A binder at this site has to reconcile two kinds of chemistry. Aromatic and aliphatic side chains, which favor burial, lie among lysines, amides and exposed backbone groups, which need new partners if they lose their water. The target is a DUF2288 domain-containing protein from Pseudomonadota, and the binder is a nanobody. All structures and outcomes here are computed predictions, and none comes from an assay.

Target sequence: MEQPPNISAPGNTATDSYQALKTKLNKETAKINWQELQRHYASGAVIAVANGNDLIEVACQFSLDNKEAVEQWLTSGAMVKVDDQQAAQWFEQQATLWAVVVAPWVLVQEIVQPL

Starting nanobody: ELQLVESGGGLVQAGGSLTVSCAASGDLSDYNSMGWSRQAPGKERELVAEIERSGITSYADTVKGRFTISRDNAKNTLYLQMNSLKPEDTAMYYCAAENPSGGGPSTHWGQGTQVTVSG

Predicted structure:
Amino acid sequence: MEQPPNISAPGNTATDSYQALKTKLNKETAKINWQELQRHYASGAVIAVANGNDLIEVACQFSLDNKEAVEQWLTSGAMVKVDDQQAAQWFEQQATLWAVVVAPWVLVQEIVQPL
Amino acid sequence: ELQLVESGGGLVQAGGSLTVSCAASGDLSDYNSMGWSRQAPGKERELVAEIERSGITSYADTVKGRFTISRDNAKNTLYLQMNSLKPEDTAMYYCAAENPSGGGPSTHWGQGTQVTVSG
């Protein structure tokens, strides 16, 4: 299996705790204009989650310090640190992105089908 | 599966007021943003008003000062109060709810309610 097995078996307490974290991070996710993220970009703190991947699940695993999942996503290209080319593109487009902070990182994702 | 059902559309004279409502079958607080878009015959659909989970609202320039979006999370209902209506506001009005989804964008649309403004 290309994804690591999820050895965290769902239990009432574990499922409730994970669901609570997921709800918290969902509530902290917002639309933000790329221009407002320039300071975080300059410090190397912005990570892009590729379309097709669940931003909130990624944020949850970052919050849980799941280094294995994070490494696998970086290796597969499911997420990448934002580079100068992407940053310039978003700046020119005045792009609005989904964003959630999991300190010290800011995780972002493109909005594919805007309202 | 979230279902959105709009209501409150109808015929109104120019200068009049109308409120459209959007009832949701699921919990709207699970969605990061909601909004109203409209489509007139022969035109592209346009975003009219948006409200984020935080309560921040935004409006198309063509409706600023005349339209107000609001949300009642306890009733799972989204509203659009439309004042000082003009014939150019005539359109099918659609409710939508949006999340950063776990496989791509997840935008749910209603079937629409017709608003017709006669001059």

Residues are numbered sequentially along each chain, without an antibody numbering scheme, and belong to the nanobody unless marked as the target's. Each design is made from the running best, initially the starting nanobody, and compared with it.

## Design 1: G102A

G102 in CDR3 only grazes target D54. What does adding a methyl group with G102A do?

Result: The change is predicted to be tolerated, with no gain, and is not kept. Alanine rests against target D54, but a methyl beside an acidic residue probably offers little.

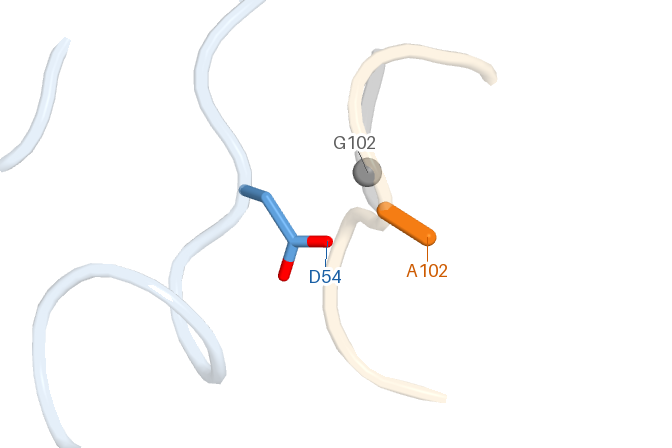
G102A beside target D54, with the old side chain gray, the new one orange and target residues blue. These views use one predicted model apiece and draw its polar contacts as dashes; some don't hold up in repeat predictions, and the text doesn't count them.

## Design 2: E98S

E98 in CDR3 forms a salt bridge with target K31 and lies against target W98 and L115. How does the small, neutral serine of E98S compare?

Result: Serine is predicted to be damaging, so E98 stays. No reliable binding arrangement emerges, plausibly because serine has neither the charge to pair with lysine nor the reach to cover its neighbors.

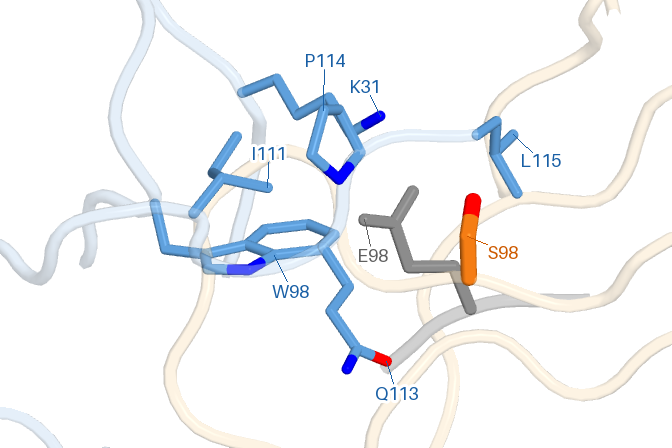
E98S laid onto the earlier design's pose, with target K31, W98 and L115.

## Design 3: G102R

G102 still makes only glancing contact with target D54. What follows when G102R puts a long, positive side chain here in CDR3?

Result: Arginine is predicted to be tolerated, leaving the running best as it is. It hydrogen-bonds to target N26 and leans on target I56, without a salt bridge to target D54. The cost of ordering a flexible side chain may offset these contacts.

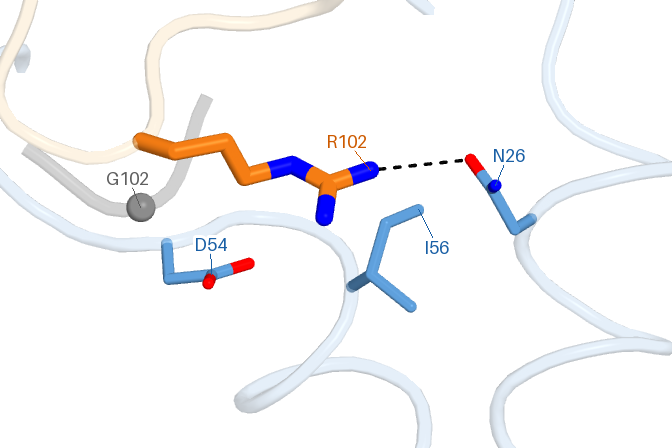
G102R with target N26, D54 and I56.

## Design 4: P100G

The ring of P100 in CDR3 nestles against target L55, I56 and W98. What happens when P100G substitutes glycine?

Result: P100G is predicted to be damaging and is dropped. The nanobody cannot be placed with confidence. Removing the ring probably sacrifices nonpolar contact and loosens the loop.

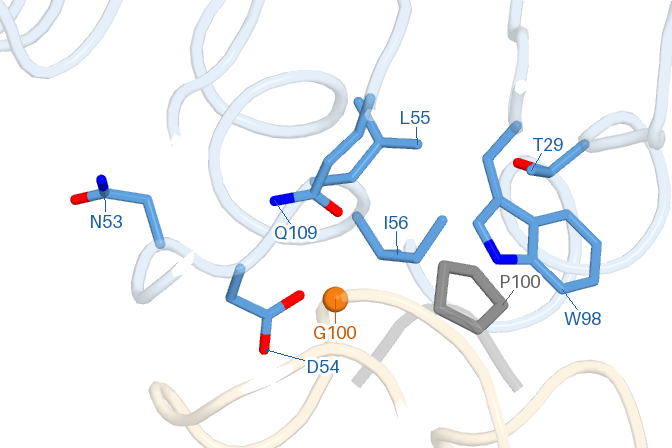
P100G near target L55, I56 and W98.

## Design 5: R53F

R53 in CDR2 hydrogen-bonds to the backbone and side chain of target N26 and lies along target N26 and K27. How does the aromatic ring of R53F fare?

Result: The prediction is that this change is damaging, and arginine remains. The bound position becomes uncertain, likely because phenylalanine cannot donate those hydrogen bonds.

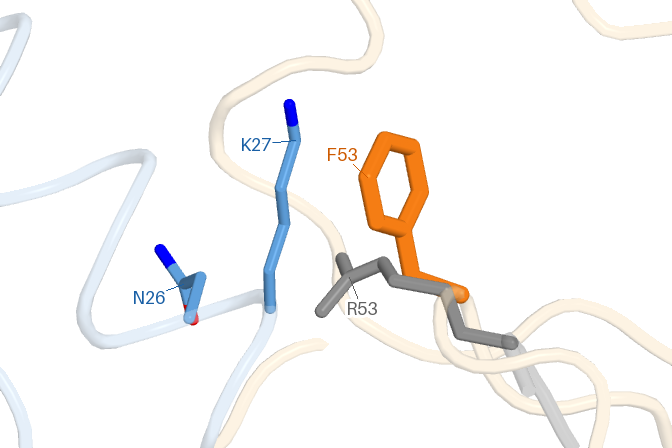
R53F beside target N26 and K27.

## Design 6: G104N

G104 in CDR3 has no consistent contact with the target. What comes of giving it a small amide through G104N?

Result: G104N is predicted to be advantageous and becomes the running best. Asparagine hydrogen-bonds to target N51 and sits against target N51 and V112, which may explain the gain. P100 also trades contact with target L55 for target T29, suggesting that the loop shifts.

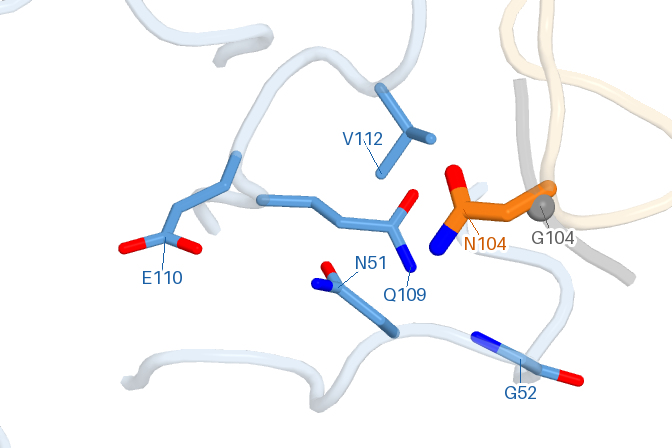
G104N with target N51, E110 and V112.

## Design 7: R53Q

With N104 in place, R53 in CDR2 still hydrogen-bonds to target N26 and contacts target K27. What is the effect of R53Q, a polar but neutral replacement?

Result: Glutamine is predicted to be damaging and is set aside. It yields no dependable model of the complex. Taken with R53F, this suggests that polarity alone is insufficient and that arginine's reach, charge or multiple donors matter.

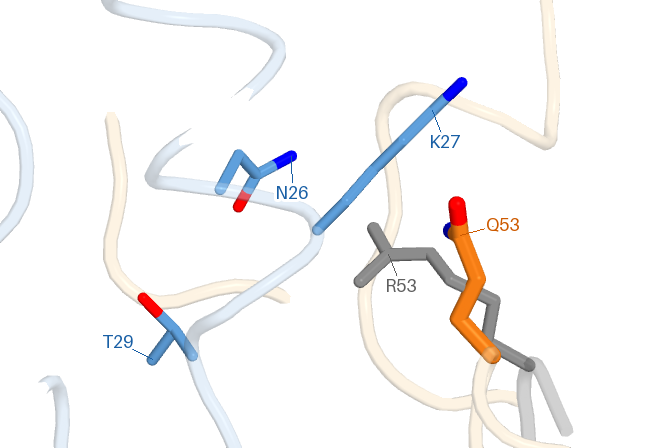
R53Q near target N26, K27 and T29.

## Design 8: N32Y

N32 in CDR1 hydrogen-bonds to the backbone of target T29 and touches target W98. How does exchanging amide for phenol in N32Y turn out?

Result: The exchange is predicted to be advantageous, and Y32 joins N104 in the running best. Tyrosine gives up the hydrogen bond but covers target A30, K31 and W98, and this broader surface probably helps. Elsewhere, R53 gains a hydrogen bond to the backbone of target T29, and S106 pairs backbone to backbone with target V112. Lost are the E50 salt bridge to target K31, the N104 hydrogen bond to target N51 and the W109 contact with target L115.

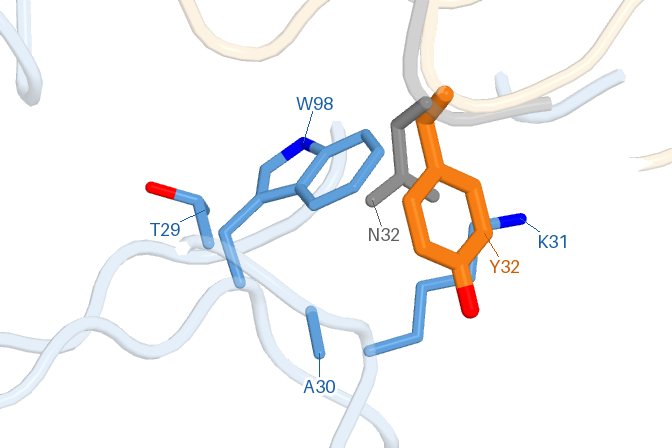
N32Y with target T29, A30, K31 and W98.

## Design 9: S101R

S101 in CDR3 rests against target I56. What does the added length and charge of S101R bring?

Result: Predicted to be tolerated but no better, S101R is not carried forward. Arginine keeps the contact with target I56, while P100 loses its own. Its charge also approaches target K22, and repulsion may cancel any benefit.

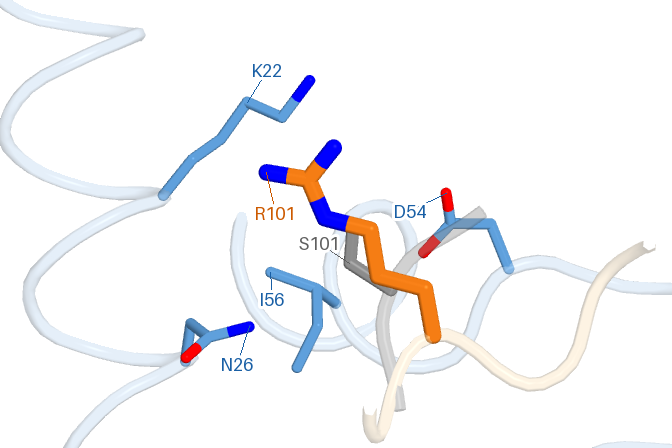
S101R among target K22, N26, D54 and I56.

## Design 10: S33W

S33 in CDR1 just brushes target L115. What happens when S33W supplies a large indole ring?

Result: S33W is predicted to be severely damaging, so serine stays. Tryptophan finds no lasting target contact, P105 loses touch with target Q113, and S106 loses its backbone bond to target V112. The bulk may be displacing CDR3.

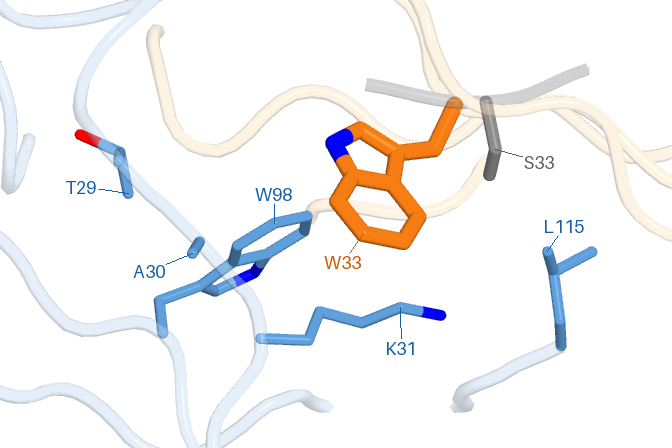
S33W with target K31, W98 and L115.

## Design 11: S106F

S106 in CDR3 touches and hydrogen-bonds to target W98, while its backbone pairs with that of target V112. How does a phenyl ring do here in S106F?

Result: The ring is predicted to be strongly damaging and is rejected. F106 merely skims target Q113, while N104 parts from target V112 and P105 from target Q113. There seems to be too little room for a ring where the hydroxyl sits.

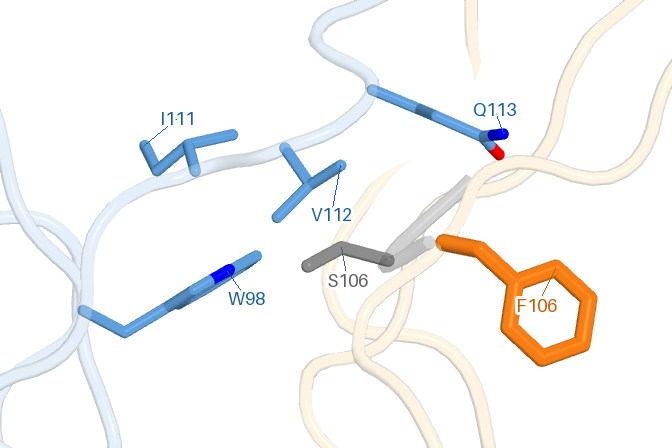
S106F near target W98, I111, V112 and Q113.

## Design 12: P105W

P105 in CDR3 lies against target V112 and Q113. What does the broader side chain of P105W do?

Result: This change is predicted to be highly damaging, and proline is retained. No convincing bound arrangement is found. Crowding by tryptophan or loss of proline's backbone constraint could be responsible.

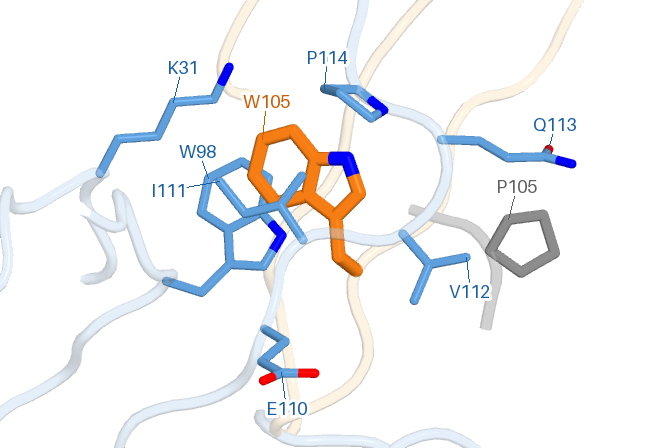
P105W laid onto the earlier design's pose, with target W98, V112 and Q113.

## Design 13: N104F

N104 in CDR3 now contacts just target V112. How does N104F, offering a hydrophobic partner for that valine, compare?

Result: Phenylalanine is predicted to be very damaging, so N104 remains. The modelled complex is too uncertain to assign contacts. Since asparagine outperforms both glycine and phenylalanine, a modest polar side chain may best suit the loop's shape.

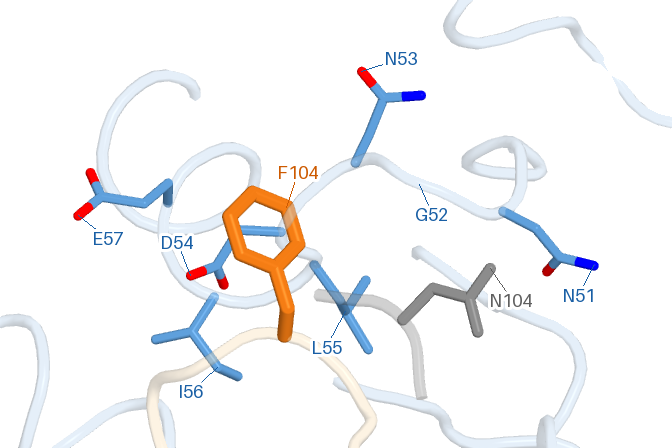
N104F laid onto the earlier design's pose, with target N51, D54 and I56.

## Design 14: P100L

P100 in CDR3 now sits against target T29, I56 and W98. What follows from P100L, which keeps the position nonpolar?

Result: P100L is predicted to be severely damaging and is discarded. It leaves the nanobody without a trustworthy placement. With glycine also disfavored, proline's compact shape and rigidity probably count for more than hydrophobicity alone.

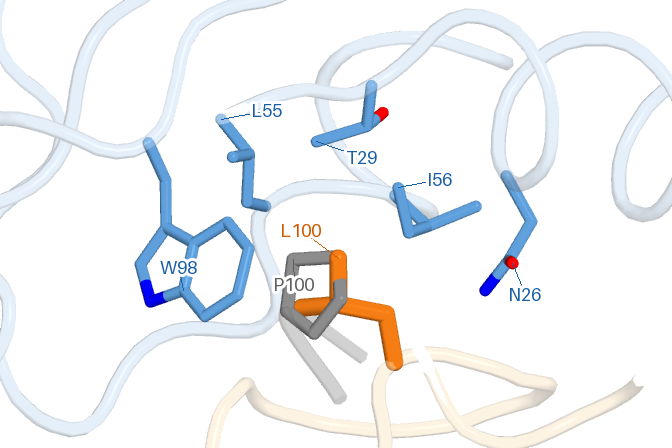
P100L with target T29, I56 and W98.

## Design 15: N99R

N99 in CDR3 hydrogen-bonds to target N26. What is the effect of the longer, charged side chain of N99R?

Result: Arginine is predicted to be advantageous and enters the running best. Yet it only brushes target W98, and the hydrogen bond is gone. S101 also leaves target I56, N104 leaves target V112, and the G102 backbone loses a hydrogen bond to target D54. These contacts do not explain the gain.

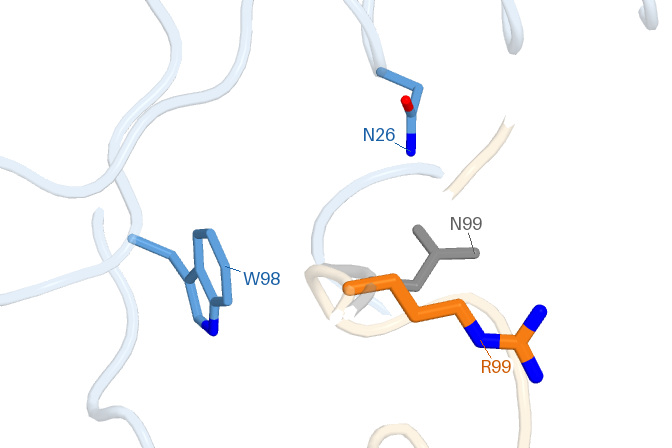
N99R with target N26 and W98.

## Design 16: R99L

R99 in CDR3 has only marginal contact with target W98. How does a nonpolar replacement, R99L, fare?

Result: The change is predicted to be damaging, and R99 stays. Leucine likewise grazes target W98, while the S101, G102 and N104 contacts lost with N99R return. More contacts need not mean a better design, and the preference for arginine remains unexplained.

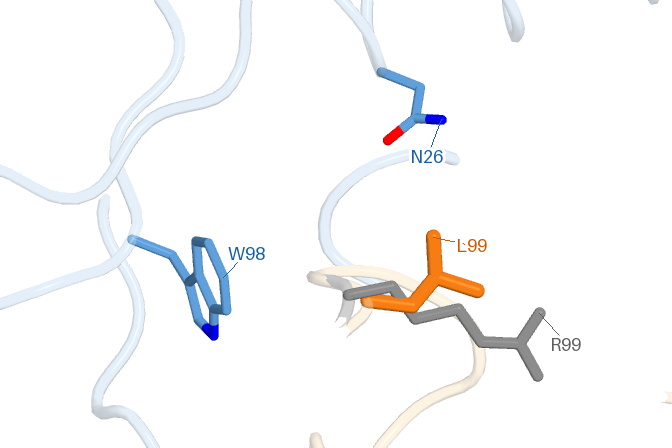
R99L beside target N26 and W98.

## The overall best

The best design is N32Y/N99R/G104N. Together these changes are predicted to be strongly advantageous over the start, although confidence in the modelled interface is moderate.

Final nanobody: ELQLVESGGGLVQAGGSLTVSCAASGDLSDYYSMGWSRQAPGKERELVAEIERSGITSYADTVKGRFTISRDNAKNTLYLQMNSLKPEDTAMYYCAAERPSGGNPSTHWGQGTQVTVSG

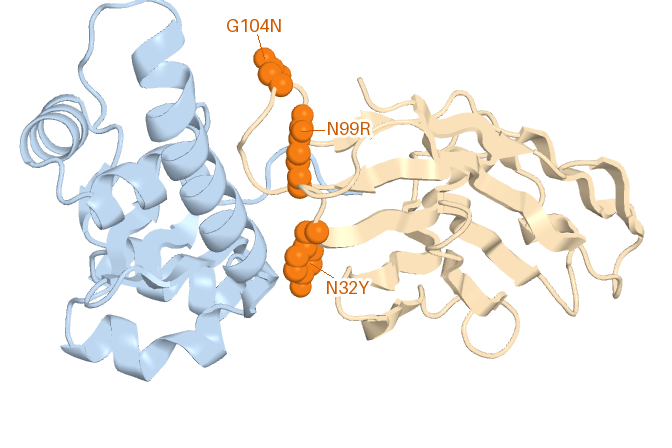
The whole final complex, with the target pale blue, the nanobody pale orange and side chains that differ from the start as orange spheres.

The predictions favor a binder that surrounds target W98 with well-fitted side chains: an aromatic at 32, proline at 100 and glutamate at 98. In the final model, E98 and E50 both form salt bridges with target K31, and they join framework L47 and W109 around target L115. Arginine is preferred at 53, where it hydrogen-bonds to target N26 and the backbone of target T29.

Further along CDR3, the predictions favor asparagine at 104, proline at 105 and a small polar residue at 106, with S106 and T107 hydrogen-bonding to target Q113. Arginine is preferred at 99 despite scant contact, while 101 and 102 accept the changes tried without benefit. The changes to avoid, by these predictions, are neutral replacements for R53 or E98, loss of the proline at 100, and large aromatics at 33, 104, 105 or 106.